# Reading an antibody interface on a DUF2188 protein

A phenylalanine on a loop of the target sat at the centre of this binding site, surrounded by side chains from both antibody chains. The target was a DUF2188 domain-containing protein from Oxalobacteraceae, possibly a single domain of it, and the binder was an antibody Fv.

Target sequence: MHAYIVKTGDGYLYPFADDVSLTDKEDQAGHFLSMDEAHRVAQGRGYREGSYEVLAVEVDERRLIRQ

Starting design: VH: QVQLVQSGAEVKKPGASVKVSCKAFGYTFTDSFMHWVRQAPGQGLEWVGWINTDKGKTRYAQKFQGRVTMTRDTSISTAYMELSRLRSDDTAVYYCARIHEPSLWGFDSWGQGTMVTVSS VL: DIQMTQSPSSVSASVGDRVTIACQASQYIYSFLNWYQQRPGKAPQLLIYKASNLLSGVPSRFSGSGSGTDFTLTINSLQPEDFATYYCQQMDESPATFGGGTKLEIK

A model of the two together, with the target as the first chain:
């Protein structure tokens, strides 16, 4: 399964509704459904094009099981 | 298995402070932010704020700014929320919660809740 | 802040009924909308994430739909354990805000 994450100079976007919640941990970066979604969210939070990267990651579907 | 265990119920007078704890089990405590969400009796849910358990950085909903302090002790995998200058409308169940799975963008683990009653 | 408006605030229904709960955001939130179930005396539990995705273990009689500003939770063939309060929550912009809730009661 394929998802996208946003990497900024200050860390990765965390999966929360917040423009200042960043994590250093790539495996905790919020997953986006498409590159377009990742770009829209990053720019909506004030990151200009060129100040962040959208990276593709593989998603282990077992991580979607609660407990 | 992931579990968040909160401290017991508190009864406080107006003007006092309360400190609620949330101890984490079954995952690496510093991997996830800890969030606090409250619910007044018969009312809906209200996000209070988060703490980055690794770095200690916090963000609070504007309504609580100046009255809430979130801290953690990584050596015992425990997050704390302290609310000061209590008023009767602070009476609520206070939950800790986390976002475990990055794909969900949602609170997928919750503590059992801590009832805080503020009365004269 | 993004206001989340749920309707109805309560509904009475019978086992086997189909129930639809609406949630409207005060601004465009794409699909960053969650649904939670809260049984009396218990913490909320996440049912649906990103508008339409069921968590593993949630019965298939639950479904979510919508994007943008208008969202719906549907419960087909209600069961006794479904009588609870349901909350939507937006996850697009801080502060994360919840709808006012819909209490589902047995008729």
């Amino acid at each position: 399964m394929h998802a996208y994450i946003v990497k900024t100079g200050d860390g990765y976007l965390y999966p929360f509704a917040d423009d200042v919640s960043l994590t250093d941990k790539e495996d905790q970066a919020g997953h986006f459904l498409s590159m377009d979604e990742a770009h829209r969210v990053a720019q909506g939070r004030g990151y200009r094009e060129g100040s962040y990267e959208v990276l593709a990651v593989e998603v282990d579907e077992r991580r979607l099981i609660r407990q | 298995q992931v579990q968040l265990v909160q401290s017991g119920a508190e009864v406080k007078k107006p003007g006092a402070s309360v400190k609620v704890s949330c101890k984490a089990f079954g995952y690496t405590f510093t991997d996830s932010f800890m969030h606090w969400v409250r619910q007044a009796p018969g009312q809906g849910l209200e996000w209070v704020g988060w703490i980055n358990t690794d770095k200690g950085k916090t963000r609070y909903a504007q309504k609580f700014q100046g009255r809430v302090t979130m801290t953690r002790d990584t050596s015992i995998s425990t997050a704390y929320m302290e609310l000061s200058r209590l008023r009767s409308d602070d009476t609520a169940v206070y939950y800790c919660a986390r976002i475990h799975e990055p794909s969900l963008w949602g609170f997928d683990s919750w503590g059992q809740g801590t009832m805080v009653t503020v009365s004269s | 802040d993004i206001q989340m408006t749920q309707s109805p605030s309560s509904v009475s229904a019978s086992v086997g009924d189909r129930v639809t709960i609406a949630c409207q955001a005060s601004q465009y939130i794409y699909s960053f909308l969650n649904w939670y179930q809260q049984r009396p005396g218990k913490a909320p539990q996440l049912l649906i994430y990103k508008a339409s995705n069921l968590l593993s273990g949630v019965p298939s009689r639950f479904s979510g739909s919508g994007s943008g500003t208008d969202f719906t939770l549907t419960i087909n063939s209600l069961q006794p354990e479904d009588f609870a309060t349901y909350y939507c929550q937006q996850m697009d912009e801080s502060p994360a805000t919840f709808g006012g809730g819909t209490k589902l009661e047995i008729k």

Nothing was measured experimentally; all structures and binding effects were computational predictions. Binder residues are labelled VH or VL and numbered sequentially along each chain. Each round tested one mutation against the working design, the best found up to that point.

## The VH residues around target Phe16 and His31

Round 1 put arginine in place of VH Trp105. This CDR-H3 tryptophan lay against target Pro15, Phe16, Gly30 and Phe32 and hydrogen-bonded to the backbone of target His31. The variant ranked far worse, and its position on the target could not be predicted reliably. Arginine can donate hydrogen bonds too, but its flexible, charged side chain was probably a poor substitute for a broad ring on this largely nonpolar patch.

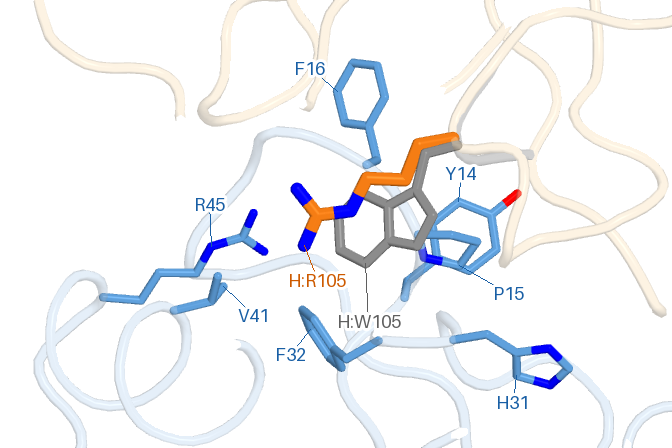
Arginine (orange) in place of VH Trp105 (gray), overlaid on the earlier pose, with target residues including Pro15, Phe16, His31 and Phe32 in blue. Dashes in these pictures mark polar contacts in a single prediction; the discussion ignores those that don't recur across predictions.

In round 2, valine stood in place of VH Pro102, which touched target Gln28 and His31 and shared a backbone hydrogen bond with the latter. This design was expected to be a much weaker binder. No dependable structure emerged, but proline restricts the backbone and may have held CDR-H3 in the shape needed to meet the target.

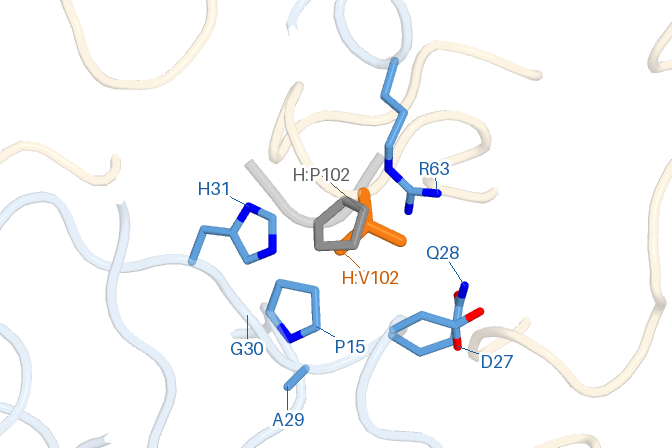
Valine in place of VH Pro102, overlaid on the earlier pose, near target Gln28, Gly30 and His31.

VH Ile99 rested on target Pro15 and Phe16, and round 3 tried tryptophan in its place. The mutant underperformed badly in silico, leaving its contacts uncertain. A bulky double ring plausibly did not fit a space already bordered by other antibody side chains.

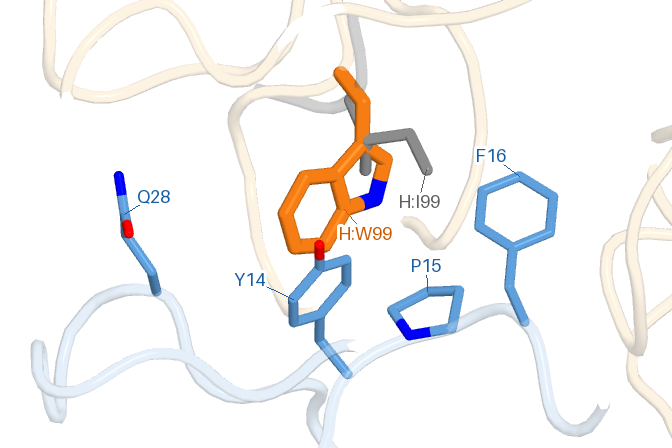
Tryptophan in place of VH Ile99, beside target Tyr14, Pro15 and Phe16.

Round 4 moved to CDR-H2, with arginine in place of VH Trp50. The tryptophan covered target Phe16, Asp18, Val20 and Ser21 and formed a hydrogen bond with that aspartate. The result ranked far below the working design and had no trustworthy bound structure. Although arginine could in principle pair with the aspartate, the ring's fit along the loop seemed to matter more.

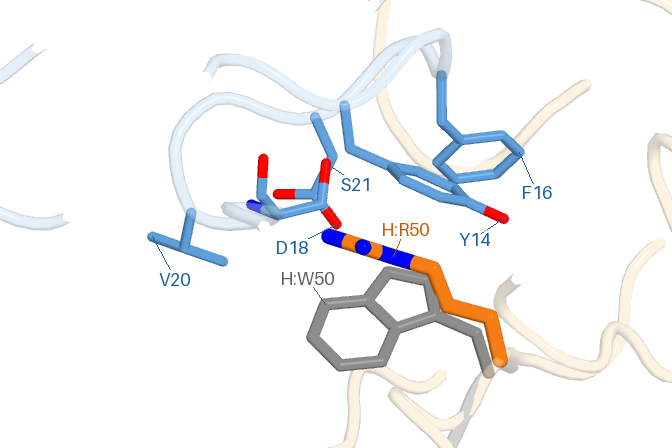
Arginine in place of VH Trp50, overlaid on the earlier pose, with target Phe16, Asp18, Val20 and Ser21.

Round 5 placed proline at VH Trp105, again removing the ring that spanned target Pro15, Phe16, Gly30 and Phe32. A much weaker binder was predicted, with no clear placement on the target. Proline is nonpolar, but it is small and cannot donate the hydrogen bond to target His31. Together with round 1, this suggested that the site favored tryptophan's combination of a wide surface and a donor.

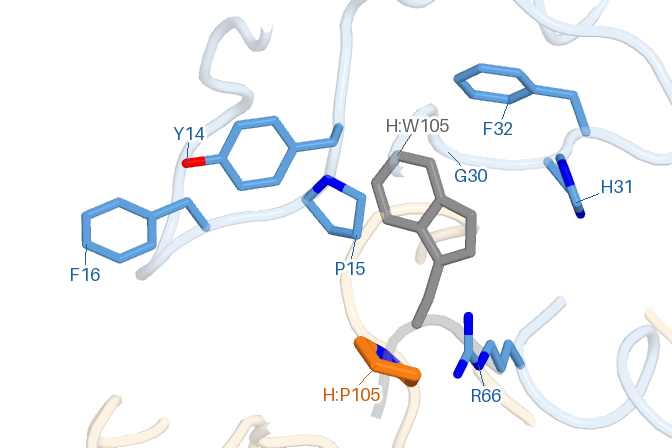
Proline in place of VH Trp105, near target Pro15, Phe16, His31 and Phe32.

Tyrosine went in place of VH Ser32 in round 6. This CDR-H1 serine only grazed target Tyr14 and Gln28. The variant ranked much worse, and the complex could not be modelled with confidence. Light contact need not mean spare room: the ring may have crowded the target or the neighbouring antibody loops.

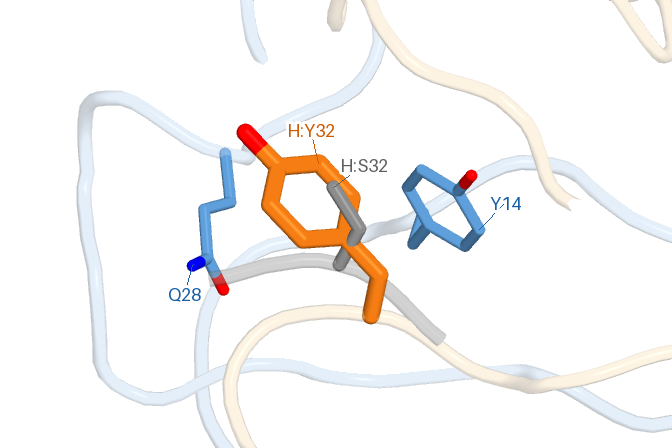
Tyrosine in place of VH Ser32, with target Tyr14 and Gln28.

## The CDR-H3 tip and CDR-L3

Round 7 introduced threonine in place of VH Ser103, which leaned on target His31 and hydrogen-bonded to it. The mutant outperformed the starting sequence in silico and became the working design. Threonine kept both interactions and also reached target Val59 and Leu64, probably because it adds a methyl group while retaining the hydroxyl. Farther away, framework residues VL Gln37 and VL Gln45 gained hydrogen bonds to target Arg66, with VL Gln45 also lying against it. Some of the benefit may therefore have come from a better seating of the target's C-terminal tail.

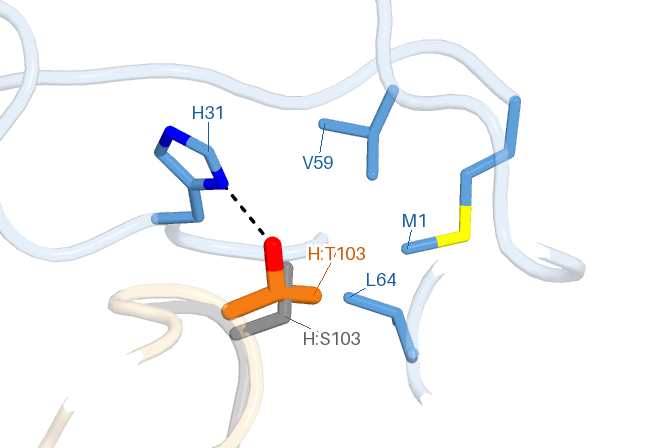
Threonine in place of VH Ser103, among target His31, Val59 and Leu64.

In round 8, leucine was put in place of VL Ser94, a CDR-L3 residue whose backbone hydrogen-bonded to that of target Ala17. The design ranked far worse. Leucine touched target Phe16 and Asp18, and VH Lys57 gained contact with target Val20, but the backbone bond disappeared. VH Trp47 and VH Trp50 also lost contact with target Phe16, and VH Pro102 lost its bond to target His31. The larger side chain apparently made room for itself by disturbing the core.

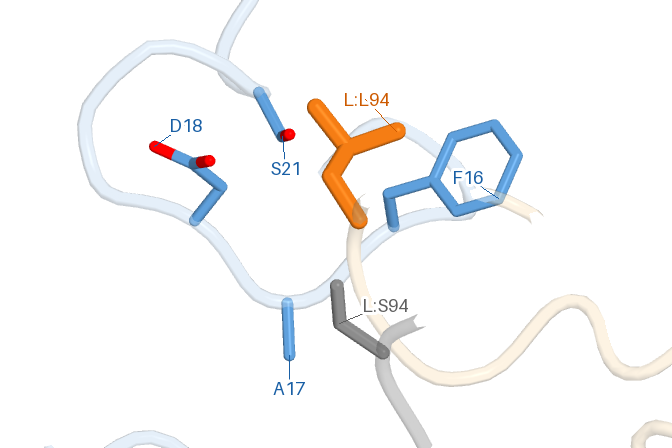
Leucine in place of VL Ser94, beside target Phe16, Ala17 and Asp18.

## The CDR-H1 and CDR-H2 edge

Round 9 tested serine in place of VH Asp31, which lay against target Lys25 and Gln28. The variant was expected to bind much more weakly, and its bound arrangement remained unresolved. Losing a negative charge near the lysine was one possible cause, although the two had not formed a salt bridge.

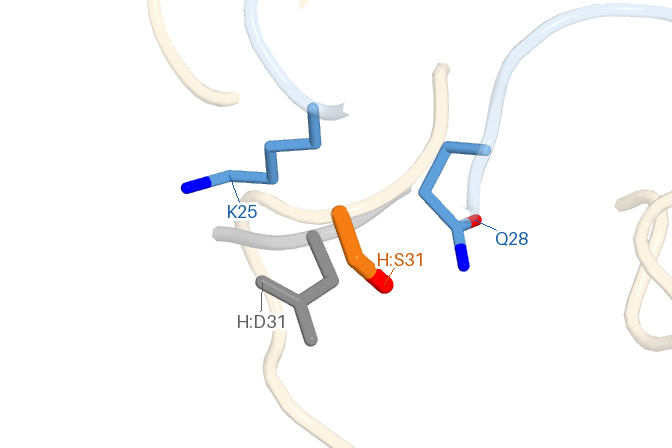
Serine in place of VH Asp31, overlaid on the earlier pose, with target Lys25 and Gln28.

VH Phe33 contacted target Tyr14 and Ser21, and round 10 put isoleucine in its place. In silico, the mutant underperformed by a wide margin. Isoleucine still touched the tyrosine and made a backbone hydrogen bond to it, but no longer reached the serine. VH Glu101 gained contact with target Arg63, while VH Asp31 came close to the similarly charged target Asp27. The missing aromatic face and this repulsion likely outweighed the gains.

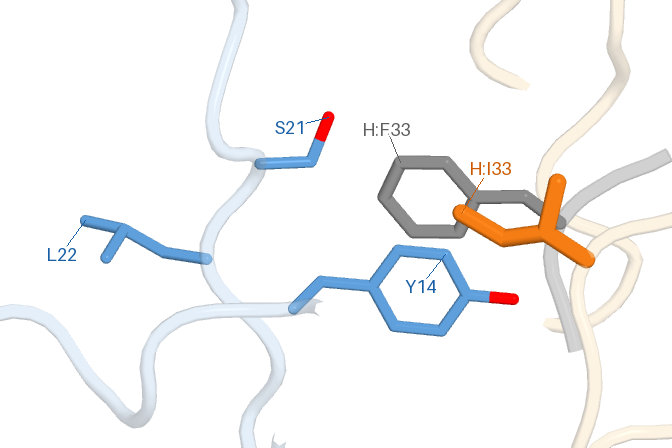
Isoleucine in place of VH Phe33, near target Tyr14, Ser21 and Leu22.

Round 11 brought serine in place of VH Lys55, the salt-bridge partner of target Asp24. This design ranked much worse. The serine found no lasting contact with the target, and VL Gln45 lost a hydrogen bond to the backbone of target Gln67. Both the length and the charge of lysine were presumably needed to engage the aspartate.

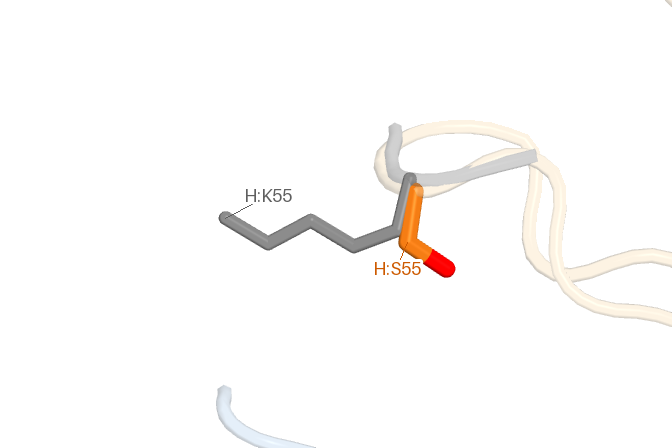
Serine in place of VH Lys55, with the earlier binder overlaid on the new pose and no target residue near enough to draw.

## Beside the target's tail and along the VL rim

Round 12 set arginine in place of VH Leu104, a CDR-H3 residue resting against target Leu64. The prediction was for a far weaker binder, without a reliable structure. A charged group probably suited this nonpolar contact poorly.

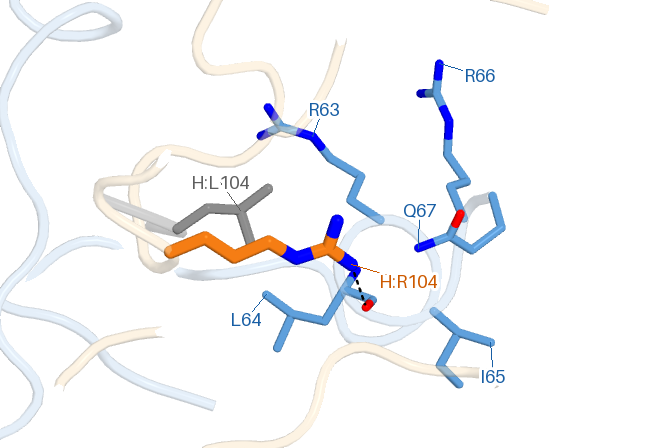
Arginine in place of VH Leu104, alongside target Arg63 through Gln67.

In round 13, glycine went in place of VL Glu93, which only brushed target Ala17. The variant ranked better, so the mutation joined VH Thr103 in the working design. Glycine made the same marginal contact, and the contacts did not explain the improvement. It might have relaxed the CDR-L3 backbone or helped by removing a negative charge near target Asp18 and Asp19.

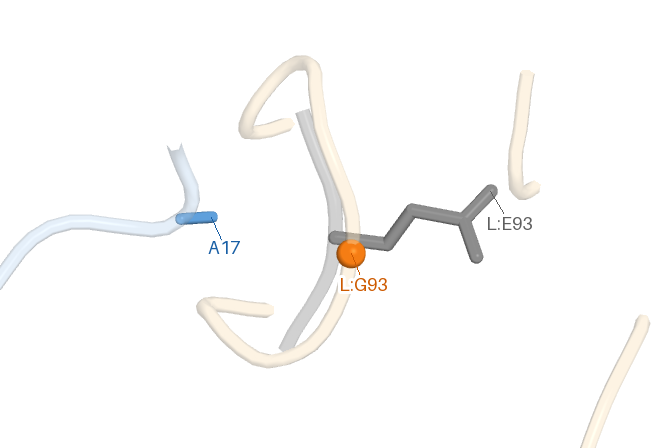
Glycine in place of VL Glu93, next to target Ala17.

Round 14 tried methionine in place of VH Leu104, the neighbour of target Leu64. The mutant heavily underperformed the working design in silico and could not be placed with any certainty. Methionine is nonpolar, so charge alone could not account for both results at this position. Both replacements were longer and more flexible than leucine, pointing to a preference for its compact, branched shape.

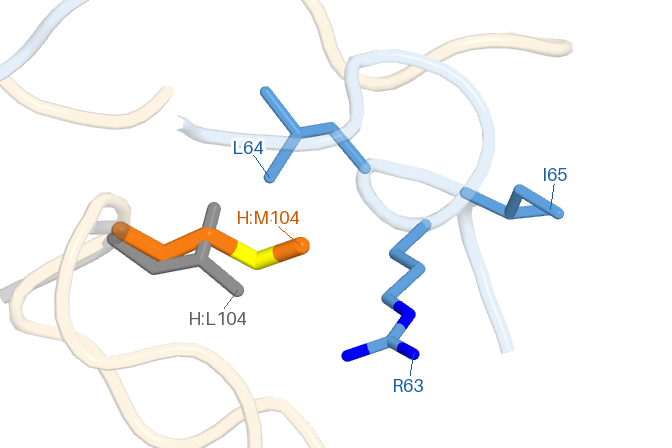
Methionine in place of VH Leu104, with target Arg63, Leu64 and Ile65.

Round 15 put aspartate in place of VL Asn53, a CDR-L2 residue in faint contact with target Leu33. Its rank was far worse, and no convincing complex was available to explain why. The new charge may have repelled target Glu37 or competed with it for VL Lys50, its salt-bridge partner.

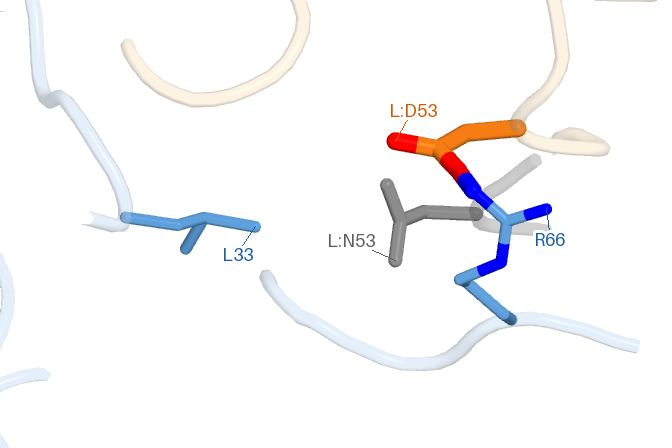
Aspartate in place of VL Asn53, near target Leu33 and Arg66.

## The interface as a whole

The best design carried threonine in place of VH Ser103 and glycine in place of VL Glu93. It ranked far better than the start, and its interface was predicted with moderate confidence.

Final design: VH: QVQLVQSGAEVKKPGASVKVSCKAFGYTFTDSFMHWVRQAPGQGLEWVGWINTDKGKTRYAQKFQGRVTMTRDTSISTAYMELSRLRSDDTAVYYCARIHEPTLWGFDSWGQGTMVTVSS VL: DIQMTQSPSSVSASVGDRVTIACQASQYIYSFLNWYQQRPGKAPQLLIYKASNLLSGVPSRFSGSGSGTDFTLTINSLQPEDFATYYCQQMDGSPATFGGGTKLEIK

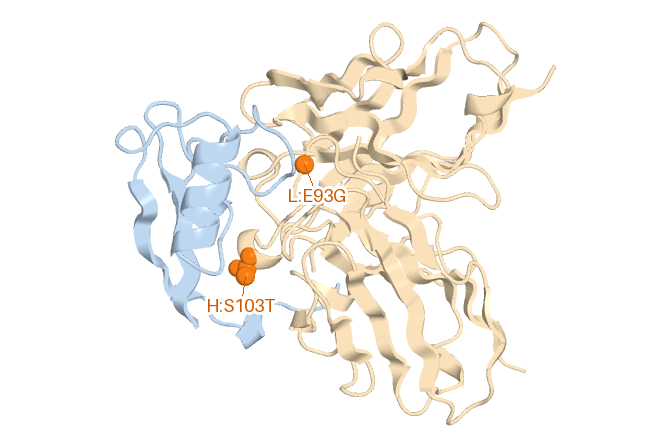
The final complex, with the target pale blue, the binder pale orange and the changes at VH 103 and VL 93 marked by orange spheres.

The predictions favored a closely fitted, largely nonpolar enclosure for target Phe16, with tryptophans at VH 50 and 105, isoleucine at VH 99 and the aromatic VH Phe33 against nearby target Tyr14. Toward target His31 and Leu64, they favored a rigid proline at VH 102, threonine's hydroxyl and methyl at VH 103 and a branched leucine at VH 104. At the rim, they preferred VH Lys55 opposite target Asp24, VH Asp31 beside target Lys25 and glycine at VL 93.

They disfavored trading the core rings for charged or smaller side chains, adding bulk at VH 32, VH 99 or VL 94, lengthening the side chain at VH 104 and placing a negative charge at VL 53.